# Fitting a minibinder to an acidic face of a Vagococcus LexA family protein

This site posed a problem of mixed chemistry: exposed phenylalanines and a leucine lay among aspartates and glutamates, so a binder had to cover greasy side chains while accommodating the charges beside them. The target was a LexA family protein from Vagococcus, possibly just one domain of it.

Target sequence: MNKANSEPTDKMVNVLEVISNFIDDEGYPPSIRDLCDLCFLKSTSAVHQYLDRLESRELIIRIPKVSRGLTITEKGKDILKQKNLASAENTN

Starting minibinder: MSLAEEEEEIRHRALRRLRPIIMEILDRIVRELMPGLSEEERERIVDSYAIPLQYSVYRAFRRAERARRAA

The predicted pose of the binder on its target:
């Protein structure tokens, strides 16, 4: 296993989690502006960079030129599930 | 401009202003509760809680907005 090169960064996982929670709560994906505000990102360019990184790792799928056009893949959901299990073990 | 658009704009402004406040509060709390940490360890802990805390405030805003519309 190539452990260090395969894993998303902690920040990437946090951004992914915001996307997941937002979709669950609102019923539609967050906009670029939503992600700027919620994820401590300074510009729309920074948001797009993180979305590119998540997409390249197949954690999300984007629909070109569609506002709010993104979804989380099953691989992305698995990453968040593993994070939540680790957090539950540590919060006792 | 509609009520929904006004609430959204107010929320975005509030969330943007909250970002430096959350970072400052978390940094102070970690310094008080865990004074032996290096700067790098403290930053990691602050970063790990900042986004979840920001999102919790977003949820609270949305719940209040929905309650007002339902009333």
């Amino acid at each position: 296993m190539n452990k260090a090169n395969s894993e998303p960064t902690d920040k990437m996982v946090n951004v992914l989690e915001v996307i997941s929670n937002f979709i669950d709560d609102e019923g539609y994906p967050p906009s670029i502006r939503d992600l700027c505000d919620l994820c401590f990102l300074k510009s729309t360019s920074a948001v797009h960079q993180y979305l590119d990184r998540l997409e390249s790792r197949e954690l999300i799928i984007r629909i070109p030129k569609v506002s709010r056009g993104l979804t989380i893949t099953e691989k992305g959901k698995d990453i968040l599930k593993q994070k939540n299990l680790a957090s539950a073990e540590n919060t006792n | 401009m509609s009520l929904a658009e006004e609430e959204e704009e107010i929320r975005h402004r509030a969330l943007r202003r909250l970002r430096p406040i959350i970072m400052e509060i978390l940094d102070r709390i970690v310094r008080e509760l865990m004074p032996g940490l290096s700067e790098e360890e403290r930053e990691r802990i602050v970063d790990s809680y900042a986004i979840p805390l920001q999102y919790s405030v977003y949820r609270a805003f949305r719940r209040a907005e929905r309650a007002r519309r339902a009333a």

All structures and outcomes here were computed, with designs judged at the predicted interface, and nothing was measured. Each candidate was compared with the baseline, the best design up to that point. Mutations always refer to the binder.

## Helix 2 and the acidic rim

The first candidate was A50T/R62A. A50 rested against target F40, and R62 formed a salt bridge with target E26. It underperformed badly in silico. T50 still met F40, but A62 hardly reached E26, and binder I51 left F40. The lost charge pair was a plausible cause, though neither mutation was tested alone.

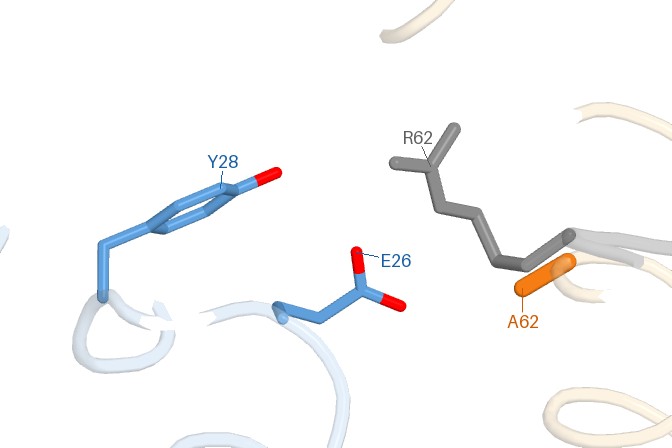
R62A beside target E26 and Y28, with the old side chain gray, the new one orange and target residues blue. In every panel, a dashed line is a polar contact in that particular model; the text follows the consensus of the predictions, so the two can differ.

I22M/R59N changed a helix 1 contact with target F40 and a salt bridge to target D25. The predicted effect was strongly negative. No reliable binding arrangement emerged, leaving no contacts to interpret, although asparagine could not have supplied arginine's charge.

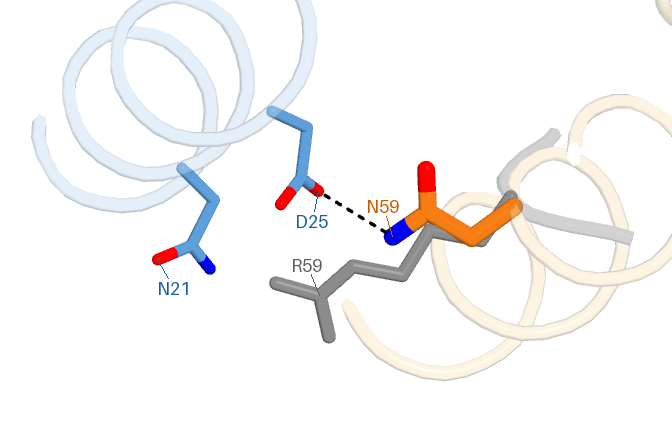
R59N with target N21 and D25.

Y55W replaced a tyrosine that lay against target V18, N21, F22 and L38 and hydrogen-bonded to D25 and the backbone of N21 and F22. It underperformed in silico. Tryptophan kept much of the packing but lost V18 and those hydrogen bonds, suggesting that a larger ring could not make up for the hydroxyl.

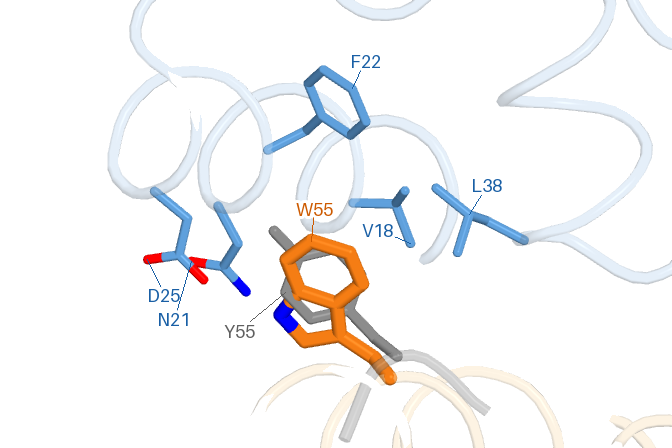
Y55W among target V18, N21, F22, D25 and L38.

## Position 12 and the edges of F40

In H12Q/A50I, the original histidine touched target R33, D34 and D37, hydrogen-bonding to D37, while A50 bordered F40. The predicted effect was negative. I50 stayed on F40, but Q12 found no lasting partner, which may have loosened helix 1.

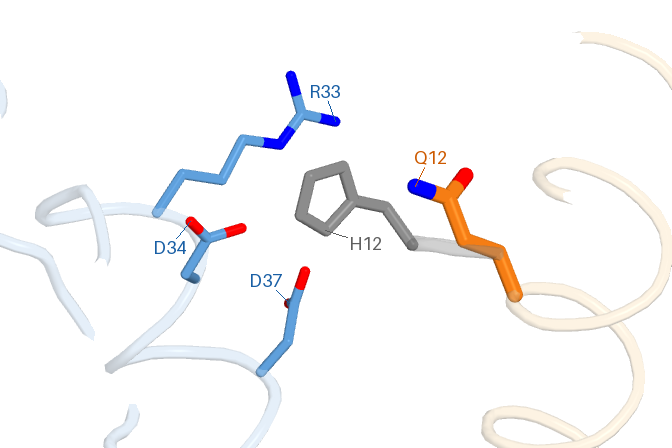
H12Q near target R33, D34 and D37.

H12R changed the same histidine alone, and performed about the same in silico. Arginine formed a salt bridge with target D37 but sat near the positive R33, and binder E9 lost its own bridge to R33. Gains and losses probably cancelled, and H12 stayed.

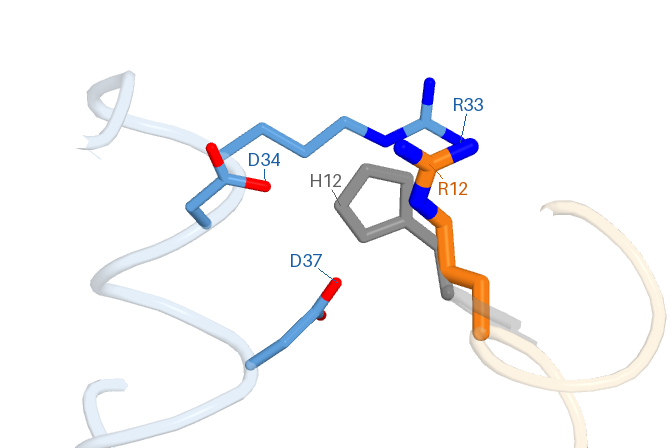
H12R with target R33, D34 and D37.

A50E/R62Q altered the alanine beside target F40 and the arginine paired with E26. This candidate underperformed by a wide margin, and could not be placed reliably on the target. Adding an acid and removing a base plausibly suited this acidic surface poorly.

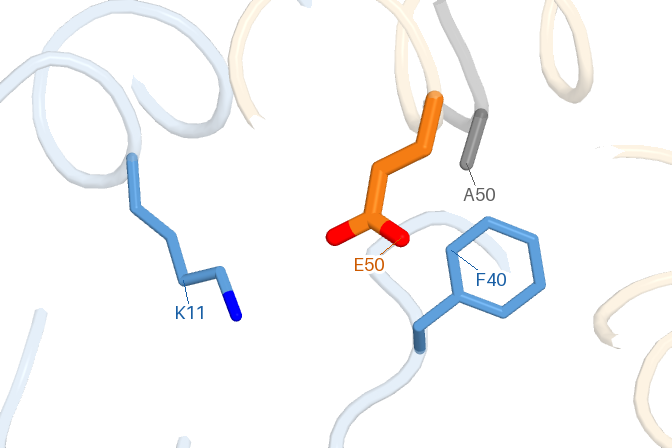
A50E near target K11 and F40.

H12W/I51L combined a change at the histidine on target D37 with one at the isoleucine touching K11, N14, C39 and F40. The predicted effect was sharply negative. Its binding mode was too uncertain to show whether tryptophan's bulk or leucine's different branching was responsible.

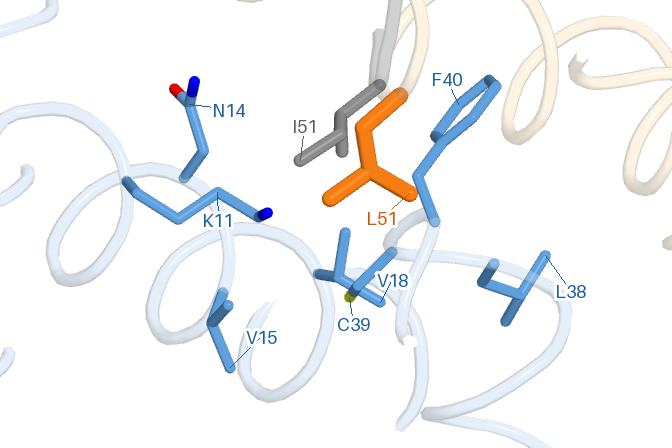
I51L, overlaid on the earlier design's pose, with target K11, N14, V15, V18, L38, C39 and F40.

## Around target D37 and L38

L15Y/Y55F changed a leucine lying on target D37 and the tyrosine hydrogen-bonded to D25. It underperformed heavily in silico. Y15 only grazed D37, while F55 retained the tyrosine's packing without its hydrogen bonds. Together with Y55W, this pointed to the hydroxyl, though L15Y may have contributed.

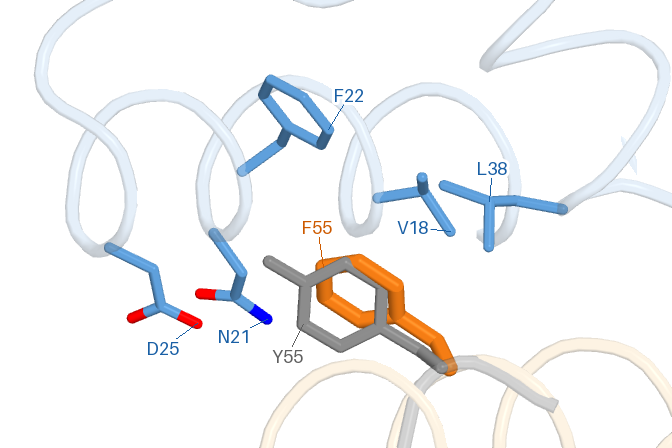
Y55F among target V18, N21, F22, D25 and L38.

Next came E8T/Q54M. E8 sat near the like-charged target D34, while Q54 touched L38 and F40 and hydrogen-bonded to the D37 backbone. The pair outperformed in silico and became the baseline. T8 made no steady contact, M54 kept the packing without the hydrogen bond, and binder R19 gained a salt bridge to D37. Less repulsion, a greasier cover for L38 and F40, or both could have explained the gain.

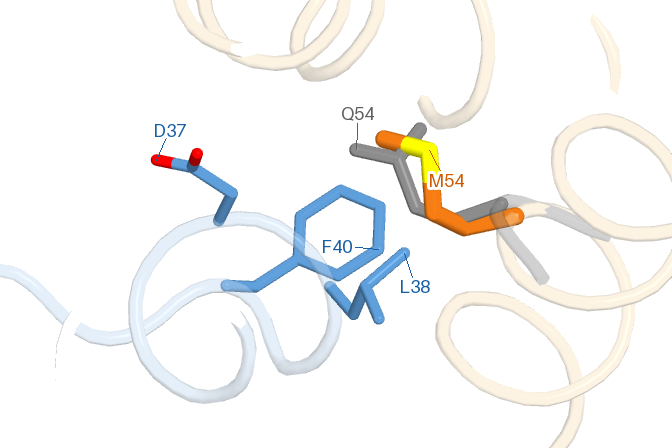
Q54M against target D37, L38 and F40.

E9K/L15M replaced the glutamate paired with target R33 and the leucine now touching D37 and L38. The predicted effect was negative. K9 had no stable partner, and M15 reached only D37. Lysine was probably unwelcome beside R33, but the reduced packing could also have mattered.

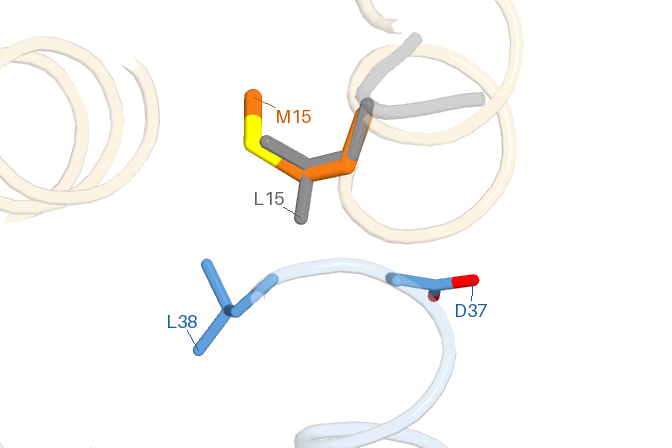
L15M beside target D37 and L38.

## The loop at target F40 and L41

Binder R19 hydrogen-bonded to the backbone of target C36 and L41, touched F40 and paired with D37. R19Y/R62K changed both it and the arginine bridging to E26. The predicted effect was large and negative. No dependable complex was modelled, so the failure could not be assigned to the rigid ring or the shorter base.

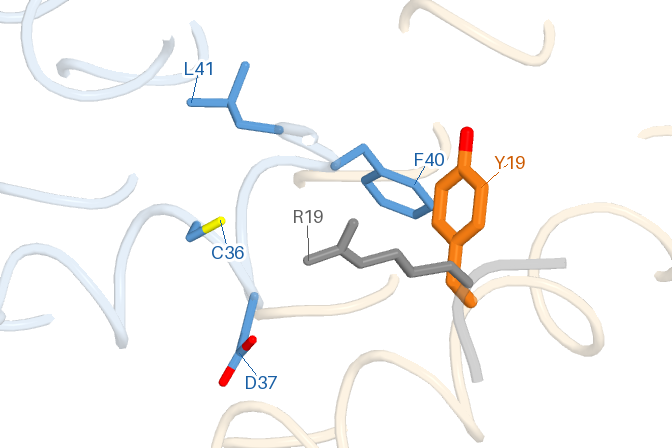
R19Y, overlaid on the earlier design's pose, with target C36, D37, F40 and L41.

R19I/R59N replaced the same arginine along with the partner of target D25. It also underperformed severely, again without a credible docked structure. Isoleucine's side chain could donate no hydrogen bonds, but R59N had already appeared in another failed pair.

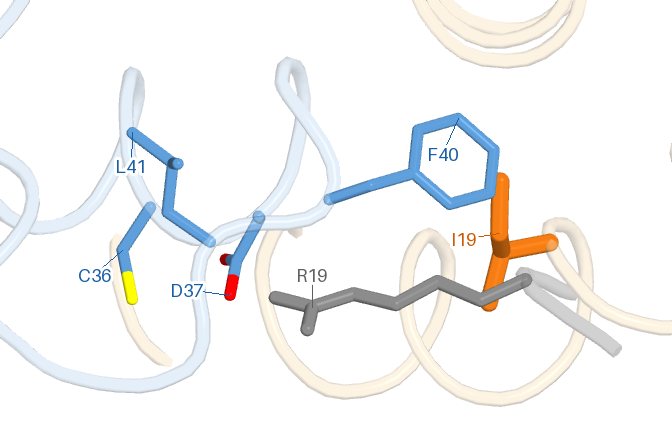
R19I, overlaid on the earlier design's pose, with target C36, D37, F40 and L41.

R19E changed that loop contact alone, and underperformed in silico. Glutamate still touched target F40 but lost the backbone hydrogen bonds and the salt bridge. A carboxylate was presumably a poor match for backbone carbonyls and the nearby D37.

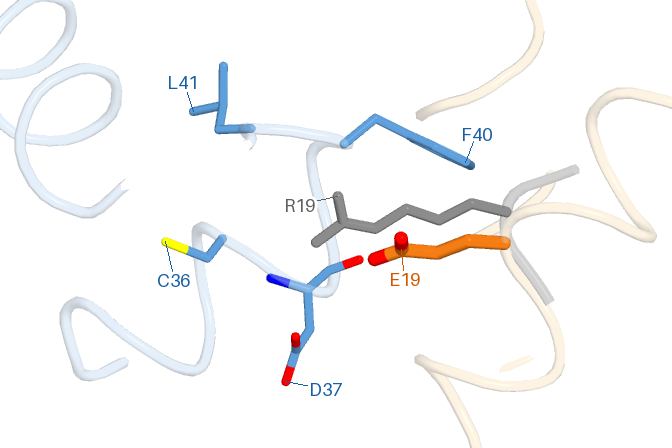
R19E near target C36, D37, F40 and L41.

M54L swapped the methionine covering target L38 and F40. The predicted effect was neutral, and M54 remained. Leucine covered the same residues, suggesting that either aliphatic side chain sufficed. Binder R19 lost its bridge to D37 without an evident net cost.

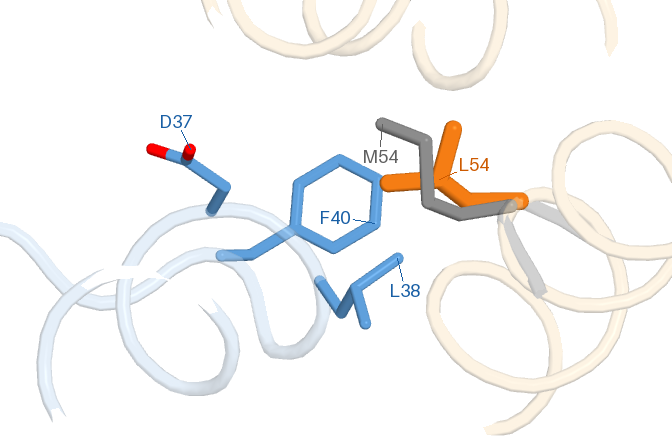
M54L against target D37, L38 and F40.

R19Q/M23K changed the loop-binding arginine and a methionine resting on target F40. It outperformed in silico and was carried forward. Q19 hydrogen-bonded to the backbone of C36 and D37, and both new residues touched F40. Position 19 seemed to need a hydrogen-bond donor more than a charge. K23 may have helped by offering an aliphatic stem with a positive tip, but their contributions were not separated.

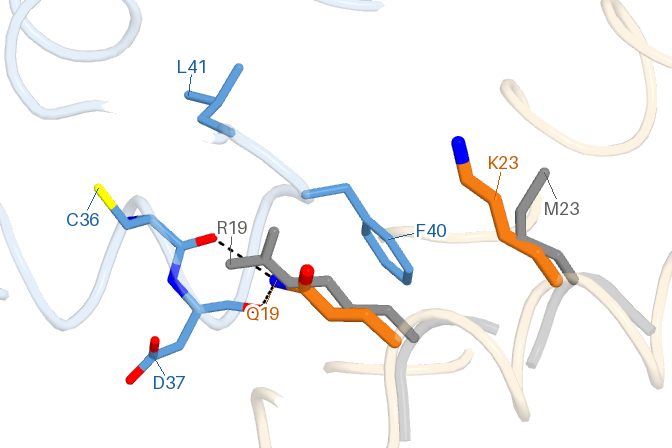
R19Q/M23K with target C36, D37, F40 and L41.

## Rings and the F22–D37 surface

H12Y/M54W replaced the histidine spanning target R33, D34 and D37 and the methionine on L38 and F40. The predicted effect was markedly negative. W54 kept that packing and added a hydrogen bond to the D37 backbone, but Y12 touched only D37, and binder Q19 lost its bond to C36. The larger rings may have displaced helix 1.

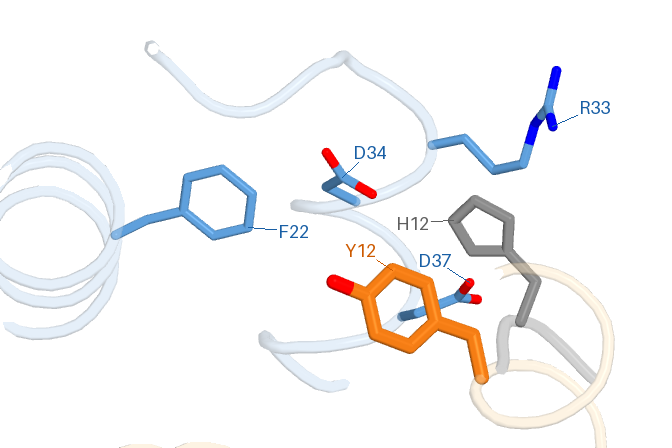
H12Y with target F22, R33, D34 and D37.

Y58H changed a tyrosine that lay on target F22 and L38 and hydrogen-bonded to E26. It outperformed in silico and was kept. Histidine preserved all three interactions, so the local contacts did not explain the gain. The smaller ring may have let helix 2 settle differently, since binder D47 gained a salt bridge to target K11.

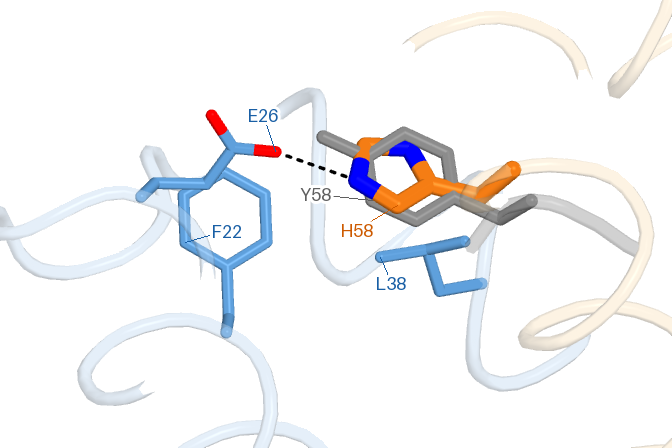
Y58H with target F22, E26 and L38.

## The complete interface

The best design carried E8T/R19Q/M23K/Q54M/Y58H. It far outperformed the start in silico, and its interface was predicted with confidence.

Final minibinder: MSLAEEETEIRHRALRRLQPIIKEILDRIVRELMPGLSEEERERIVDSYAIPLMYSVHRAFRRAERARRAA

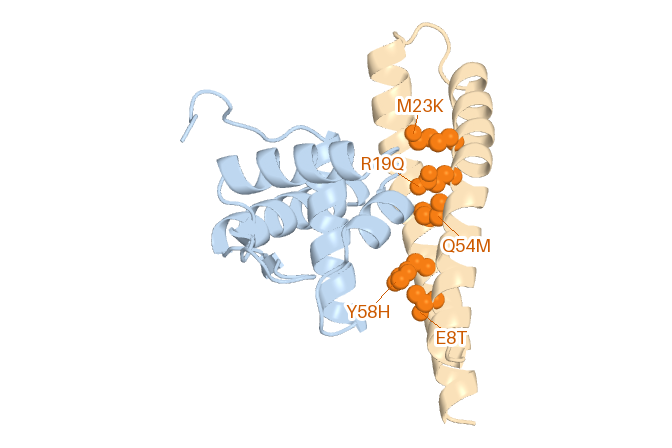
The final complex, with the target pale blue, the binder pale orange and side chains differing from the start as orange spheres.

## What this target wanted from a binder

The predictions favored a nonpolar centre with polar partners around it. Binder I22, A50, I51, M54 and K23 surrounded target F40, with methionine or leucine equally acceptable at 54. Over target F22 and L38, they favored tyrosine at 55 and histidine at 58, rings that could also hydrogen-bond to D25 and E26.

At the rim, the preferred designs kept binder R59, R62 and R66 against target D25 and E26, and binder E9 opposite target R33. The evidence for 9, 59 and 62 came only from paired mutations, and 66 was never varied. Position 12 suited histidine or arginine engaging target D37, while position 19 suited a flexible donor, glutamine or arginine, reaching the backbone near C36.

The predictions argued against an acid at 19 and against losing the hydroxyl at 55. Less directly, they discouraged an acid facing target D34, bulky aromatics at 12, and removing the arginines along the acidic rim.